Designing an antibody against zebrafish LYR motif-containing protein 9

The site on LYR motif-containing protein 9 from Danio rerio posed a mixed chemical problem. Its helices displayed arginines among aromatic, aliphatic and polar side chains, while an adjoining loop was strongly acidic. An antibody Fv had to accommodate both charges and compensate for the water it displaced from polar groups.

Target sequence: MSPVAGAKFVRTPLQLYRYLLRCCRLLPSEAMQKHYQHAIRQSYNSHVDEDDPQRIQMIIQRAISDADWILNKYTKKK

Starting antibody: VH: QVQLVQSGAEVKKPGASVKVSCKAFGYTFTTHRMHWVRQAPGQGLEWVGWISLNKGKTNYAQKFQGRVTMTRDTSISTAYMELSRLRSDDTAVYYCARRDPSKIDRIIWGQGTMVTVSS VL: DIQMTQSPSSVSASVGDRVTIACRASESDDPPVNWYQQRPGKAPQLLIYAIDSLASGVPSRFSGSGSGTDFTLTINSLQPEDFATYYCQQRLSSPYTFGGGTKLEIK

In silico complex, binder last:
Amino acid sequence: MSPVAGAKFVRTPLQLYRYLLRCCRLLPSEAMQKHYQHAIRQSYNSHVDEDDPQRIQMIIQRAISDADWILNKYTKKK
Amino acid sequence: QVQLVQSGAEVKKPGASVKVSCKAFGYTFTTHRMHWVRQAPGQGLEWVGWISLNKGKTNYAQKFQGRVTMTRDTSISTAYMELSRLRSDDTAVYYCARRDPSKIDRIIWGQGTMVTVSS
Amino acid sequence: DIQMTQSPSSVSASVGDRVTIACRASESDDPPVNWYQQRPGKAPQLLIYAIDSLASGVPSRFSGSGSGTDFTLTINSLQPEDFATYYCQQRLSSPYTFGGGTKLEIK
Repeated sequence: MSPVAGAKFVRTPLQLYRYLLRCCRLLPSEAMQKHYQHAIRQSYNSHVDEDDPQRIQMIIQRAISDADWILNKYTKKK
Repeated sequence: QVQLVQSGAEVKKPGASVKVSCKAFGYTFTTHRMHWVRQAPGQGLEWVGWISLNKGKTNYAQKFQGRVTMTRDTSISTAYMELSRLRSDDTAVYYCARRDPSKIDRIIWGQGTMVTVSS
Repeated sequence: DIQMTQSPSSVSASVGDRVTIACRASESDDPPVNWYQQRPGKAPQLLIYAIDSLASGVPSRFSGSGSGTDFTLTINSLQPEDFATYYCQQRLSSPYTFGGGTKLEIK
């Protein structure tokens, strides 16, 4: 699965959560995957009750950008 | 200290309505959502719905859609849950709960309100 | 809707024992799962949030784990004050459903 191809369909917190977990499975080691899974869950928990549509979209865009950076950094030798 | 204080126990007949209040102390009321959870005697926890304390938007479990109305009054830091057309199987303790606005890992619960529906 | 199937429904154990409680989500991609302790006559209290994060003030003998659809709460070195009912809850999407509960009885 290509999580990069799915980024343009991310509109909601739930879609973001699922997208980030797919990105996480592309990381090269189990330790790294577990580290970022924990971070994804914490971020989702901290923002799950956010109701402001503009803030939600900013969170989504920042998270996608961060995921692209992390994947590019740790998977470019693949 | 942040706390939620709920209204007292209610006894109702089938077909009536009940309105439970949940007053917040010691923090900014209008952030985040207030959740309502009920527990029938000897039974497990059941999620009823949430209300956005800022905007008033609601989201109800399908089982309660059409019978439950959640409101809030920000001027007195109070949330309400009203359940109509009561049945005997609505007998339960009703809890309000919310995330502590300053602590990611803390959930504040009201003390519970017993609602008894009997003929 | 995501259903949460919790097992066992009850367990009897001795002080010092290790107890594991399981919760299975019906269909989901790694839902964030909370665990709650409820003592008789009291409101529930958060123990574990986001699957494996210990809530502040909760003793370290409590831990959570899991992924996919299978999640666990573990109590190491059971203490008398751990007599309570335990609930899992999925926090991925509304309705935020609970498991059926596990009553822990101390022998």

Numbering is sequential along each chain. Antibody residues are labelled heavy-chain or light-chain, and all others belong to the target. Both the structures and the effects on binding were computed rather than measured. The starting antibody served as the first lead.

Round 1. In a word, the prediction for light-chain P32L, I51F and L92M was worse. Light-chain Pro32 and Leu92 had rested against Tyr17 and Tyr44, and light-chain Ile51 against Arg41. The mutant could not be placed reliably on the target. Crowding was a possible cause, but no single mutation could be blamed.

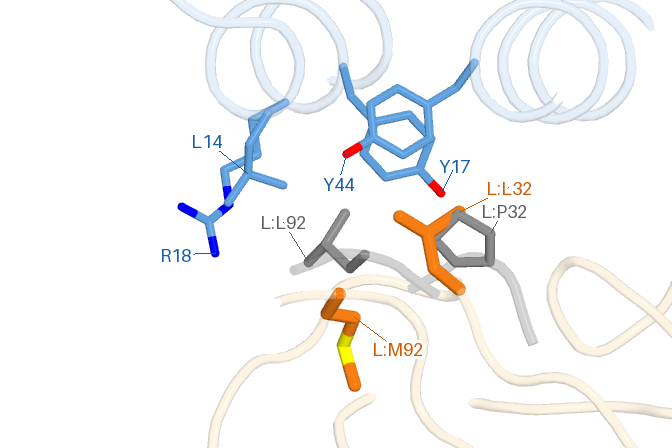
Light-chain L92M and P32L are shown with old side chains in gray, new ones in orange, and target Leu14, Tyr17, Arg18 and Tyr44 in blue. In every panel, a dashed line is a polar contact in that particular model; the description keeps to bonds found in a majority of the models.

Round 2. Heavy-chain S52Y left predicted affinity about as it was, and was not kept. The serine's hydrogen bond to Asp51 gave way to tyrosine packing against the same residue. Elsewhere, heavy-chain Arg99 gained a hydrogen bond to the Ser46 backbone and light-chain Leu92 lost its packing against Tyr44, suggesting an even trade.

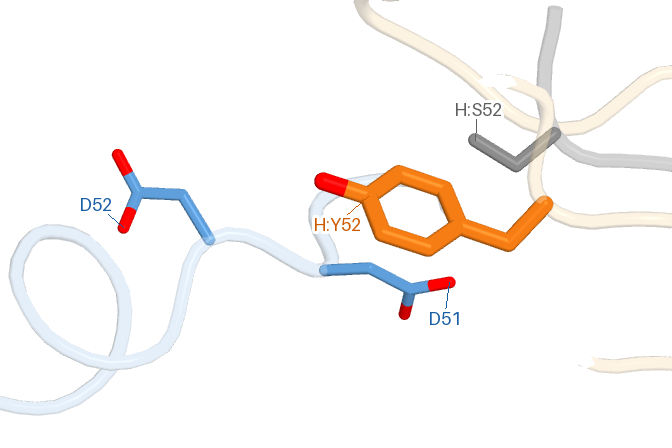
Heavy-chain S52Y is shown beside target Asp51 and Asp52.

Round 3. For binding to the target, heavy-chain R33K with light-chain A50D was predicted to be detrimental, and the pair was dropped. Heavy-chain Arg33 had formed salt bridges with Asp49 and Asp51, while light-chain Ala50 had lain against Arg41. No dependable complex emerged. Lysine may have lacked arginine's spread of hydrogen-bond donors, or aspartate may have been costly to bury.

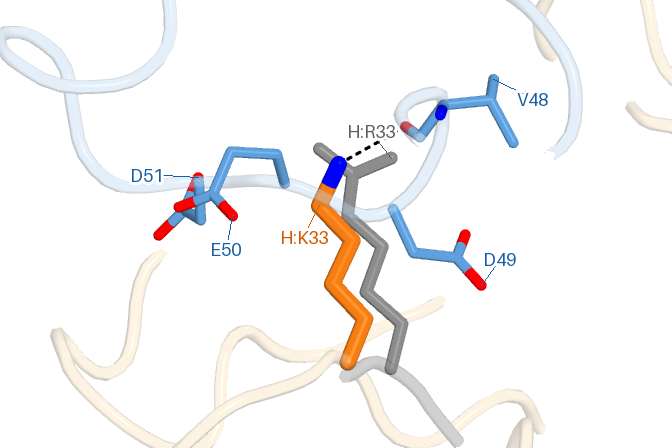
Heavy-chain R33K is shown with target Val48, Asp49, Glu50 and Asp51.

Round 4. Compared with the current lead, heavy-chain S52H with light-chain P31Q probably produced looser modelled binding, so the lead stood. The serine had hydrogen-bonded to Asp51, and the proline had only grazed Tyr17. The mutant's placement was too uncertain for contacts to explain the result.

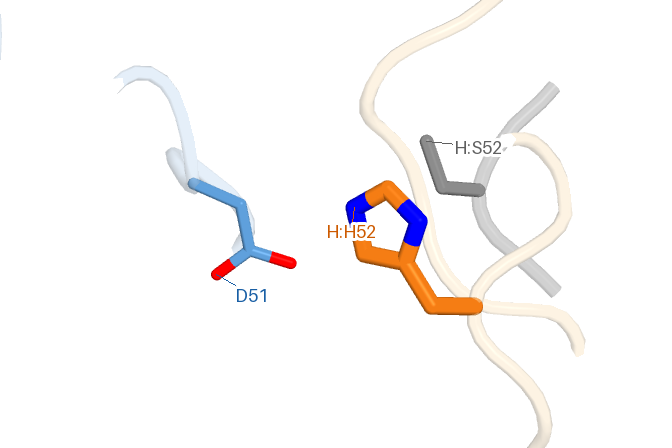
Heavy-chain S52H is shown beside target Asp51.

Round 5. I'd call light-chain S53Y neutral for predicted binding, and it was not adopted. Tyrosine preserved the serine's hydrogen bond to Gln42, added one to the His38 backbone, and lay against both residues. The extra contact may only have repaid the cost of stripping water from this polar patch.

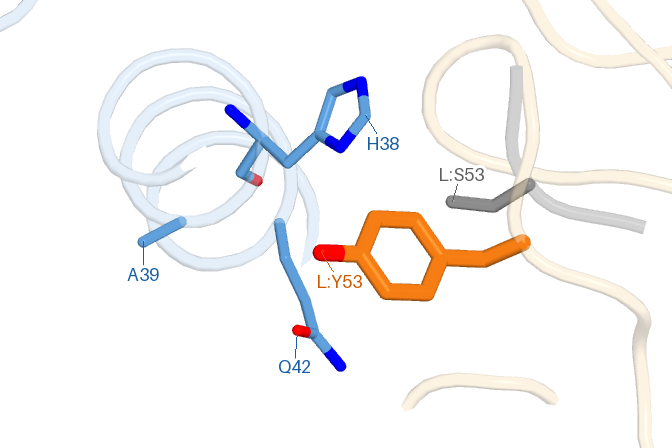
Light-chain S53Y is shown with target His38, Ala39 and Gln42.

Round 6. Summed up briefly, heavy-chain H32G was predicted to be slightly better, and it entered the lead. Histidine had packed against Asp49, whereas glycine only skimmed Asp49 and Asp51. Reduced contact did not explain the gain, though glycine may have let the antibody loop settle more comfortably.

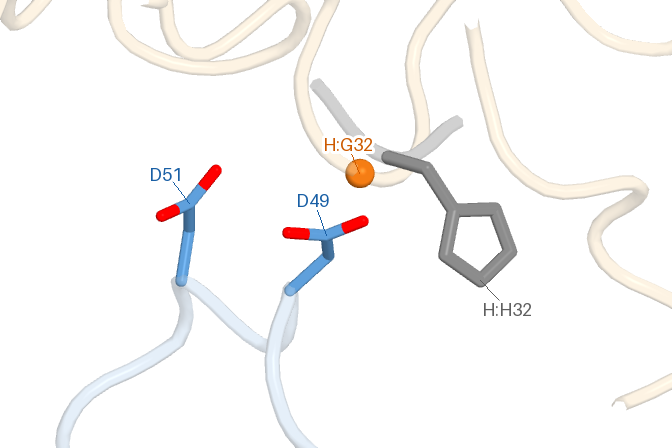
Heavy-chain H32G is shown with target Asp49 and Asp51.

Round 7. Heavy-chain K57D weakened predicted affinity and was discarded. Neither side chain touched the target consistently, but heavy-chain Arg33 lost its salt bridge to Asp51, and light-chain Asp29 switched partners from Arg25 to Arg18. Turning a positive charge negative plausibly made the heavy chain less attractive to the acidic loop, even from a distance.

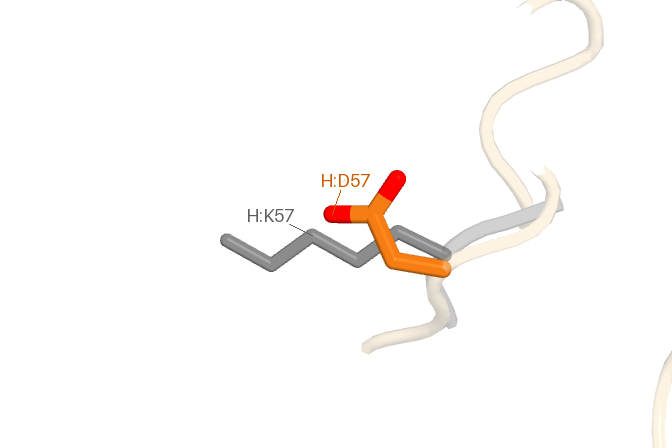
Heavy-chain K57D is shown with no target residue near enough to draw.

Round 8. For predicted binding, heavy-chain S52G with light-chain I51V and S93E was beneficial, and all three were carried forward. Light-chain Ser93 had scarcely reached Leu14; glutamate packed against it and formed a salt bridge with Arg18. Valine maintained the contact with Arg41. Glycine gave up the hydrogen bond to Asp51, while heavy-chain Arg33 gained one to the Glu50 backbone. The new charge pair was an appealing explanation, but it was never tested alone.

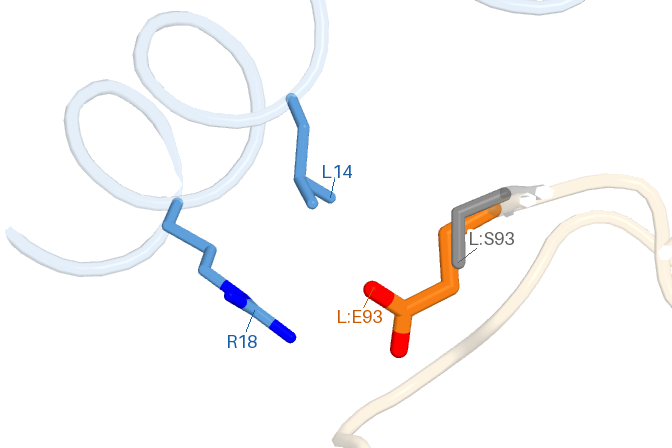
Light-chain S93E is shown with target Leu14 and Arg18.

Round 9. Against the current lead, light-chain D30Q and D52H produced looser computed binding and were rejected. Both aspartates had formed salt bridges with Arg41. Glutamine offered it only a neutral hydrogen bond, and histidine engaged just His38. Light-chain Tyr49 gained contacts while others were lost, but leaving Arg41 without these negative partners seemed the likeliest cost.

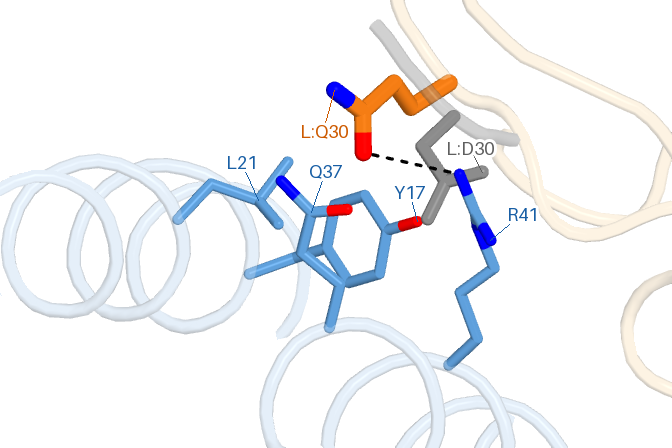
Light-chain D30Q is shown with target Tyr17, Leu21, Gln37 and Arg41.

Round 10. I'd call heavy-chain W50Y with light-chain A50Y a predicted loser by a wide margin, leaving the lead unchanged. The tryptophan had only brushed Asp51, while the alanine had sat against Asn45. No trustworthy arrangement was found for the mutant. Together with round 3, this hinted at limited room around light-chain Ala50, although both rounds included another mutation.

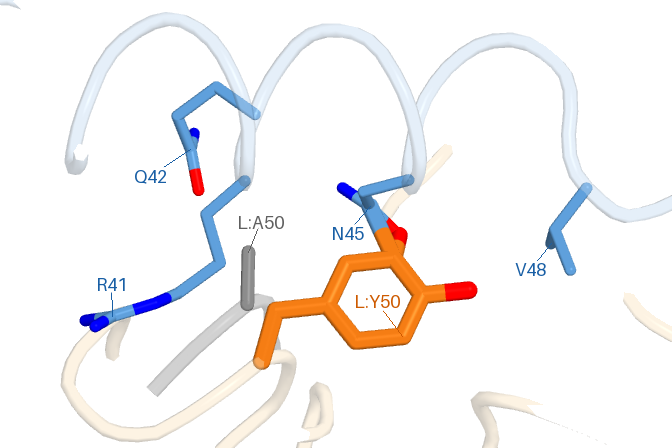
Light-chain A50Y is shown with target Arg41, Gln42, Asn45 and Val48.

Round 11. In a word, light-chain V51Y with Y96F was neutral in the predictions, and neither was retained. The new tyrosine kept valine's packing against Arg41 and added a hydrogen bond, while light-chain position 96 remained at the fringe of Val48. Salt bridges from light-chain Asp52 to Arg41 and light-chain Glu93 to Arg18 disappeared, perhaps cancelling the gain.

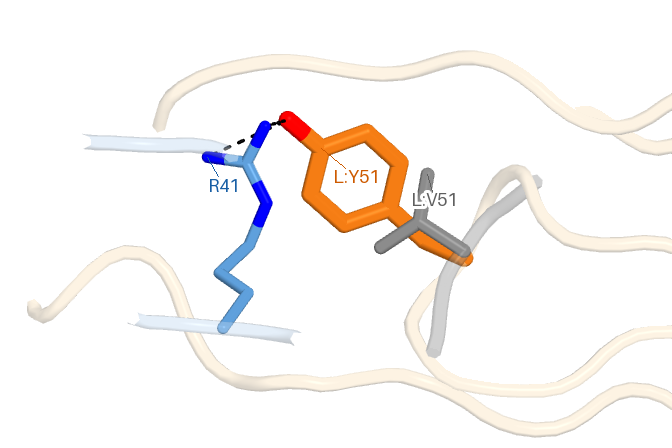
Light-chain V51Y is shown beside target Arg41.

Round 12. Heavy-chain R99K and I104N improved predicted affinity and joined the lead. Isoleucine had simply rested against Ser46; asparagine kept that contact and hydrogen-bonded to Gln42, Asn45 and the Ser46 backbone. Lysine exchanged arginine's hydrogen bond to the Asn45 backbone for packing against Ser46. An amide, able to donate and accept hydrogen bonds, seemed well suited to this polar stretch, though the mutations' contributions could not be separated.

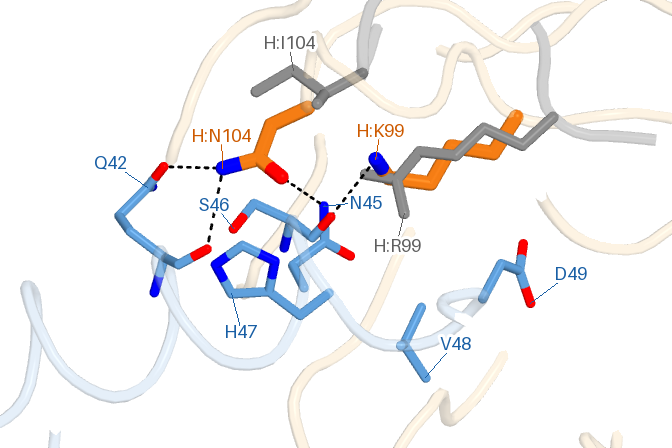
Heavy-chain I104N and R99K are shown with target residues including Gln42, Asn45 and Ser46.

Round 13. For modelled binding, heavy-chain N54L with light-chain P32V was beneficial, and both were kept. Asparagine had hardly met Asp51, whereas leucine settled against Asp52. Valine lay against Tyr17 and Tyr44 as proline had, and light-chain Ser28 gained a hydrogen bond to Arg18. Either the added packing or release of proline's backbone constraint could have helped.

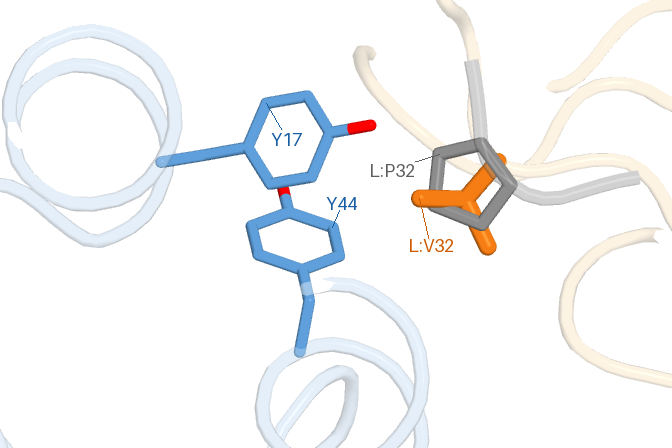
Light-chain P32V is shown with target Tyr17 and Tyr44.

Round 14. Compared with the current lead, heavy-chain K55F with light-chain V32F produced roughly equivalent predicted binding and was set aside. Light-chain Phe32 extended valine's contacts to Arg41 and Asn45. Heavy-chain Phe55 replaced a marginally engaged lysine and packed against Asp52, but heavy-chain Leu54 lost that contact. Hydrogen bonds to Arg18 and the Val48 backbone also vanished, so the rings apparently redistributed interactions without net benefit.

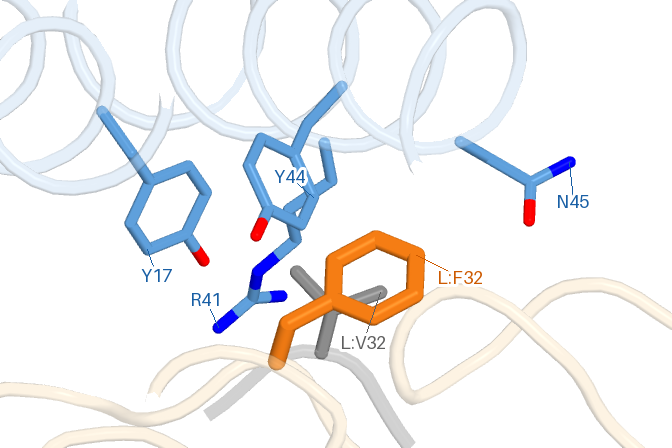
Light-chain V32F is shown with target Tyr17, Arg41, Tyr44 and Asn45.

Round 15. I'd call heavy-chain H35Q with light-chain S53H neutral for computed binding, so the lead stayed. Glutamine preserved the hydrogen bond to Asp49 but lost the ring's packing. The new histidine traded serine's hydrogen bond to Gln42 for one to His38 and leaned on both. As in round 5, a larger side chain here brought no evident advantage.

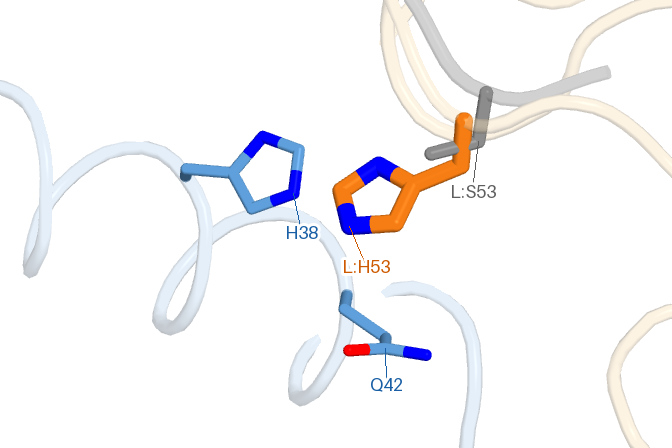
Light-chain S53H is shown with target His38 and Gln42.

Round 16. In a word, the prediction for light-chain P31I with R91I was better, and both entered the lead. Light-chain position 31 stayed barely within reach of Tyr17. Light-chain Ile91 gave up arginine's salt bridge to Asp49, but packed against Tyr44 and hydrogen-bonded to it through its own backbone. Heavy-chain Lys99 and Asn104 gained hydrogen bonds to Asn45 and Ser46, respectively, while some to Arg18 and Glu50 were lost. Covering the aromatic ring may have outweighed these losses, though neither mutation was tested separately.

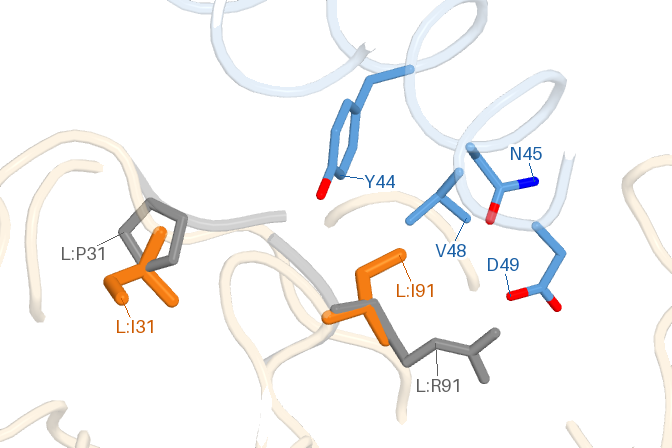
Light-chain R91I and P31I are shown with target Tyr44, Asn45, Val48 and Asp49.

The lead from round 16 was the best design overall, with a confidently modelled interface and far better predicted binding than the start. It carried heavy-chain H32G, S52G, N54L, R99K and I104N, and light-chain P31I, P32V, I51V, R91I and S93E.

Final antibody: VH: QVQLVQSGAEVKKPGASVKVSCKAFGYTFTTGRMHWVRQAPGQGLEWVGWIGLLKGKTNYAQKFQGRVTMTRDTSISTAYMELSRLRSDDTAVYYCARKDPSKNDRIIWGQGTMVTVSS VL: DIQMTQSPSSVSASVGDRVTIACRASESDDIVVNWYQQRPGKAPQLLIYAVDSLASGVPSRFSGSGSGTDFTLTINSLQPEDFATYYCQQILESPYTFGGGTKLEIK

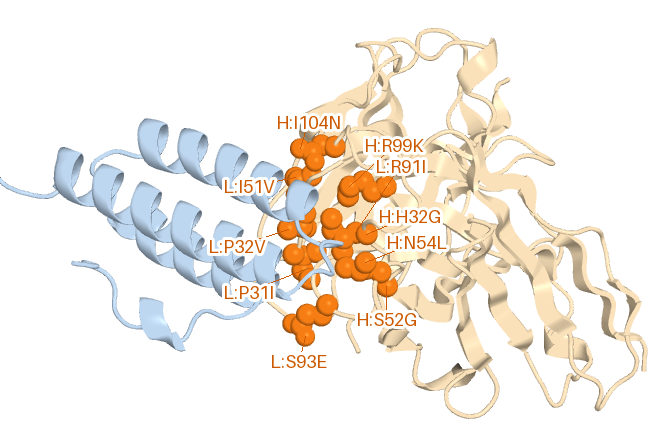
The whole final complex is shown with the target in pale blue, the antibody in pale orange and side chains that differ from the start as orange spheres.

The predictions favored matching each patch of this target with its own chemistry. At the acidic loop, that meant positive charge and hydrogen bonding from heavy-chain Arg33 and His35, with heavy-chain Leu54 packing alongside. At Asn45 and Ser46, it meant polar partners such as heavy-chain Lys99 and Asn104. Leu14, Tyr17 and Tyr44 were covered by aliphatic light-chain Val32, Ile91 and Leu92. Arg18 and Arg41 were met by carboxylates from light-chain Asp30, Asp52 and Glu93, with compact light-chain Ala50 and Val51 against Arg41 and light-chain Ser53 sufficient for Gln42.

The predictions argued against removing the light-chain Asp30 and Asp52 charges together, placing an acid at heavy-chain position 57 and, less certainly, enlarging light-chain Ala50. Extra aromatic rings often added contacts without improving predicted binding, so the favored side chains were those that matched local charge and polarity while leaving their neighbors room.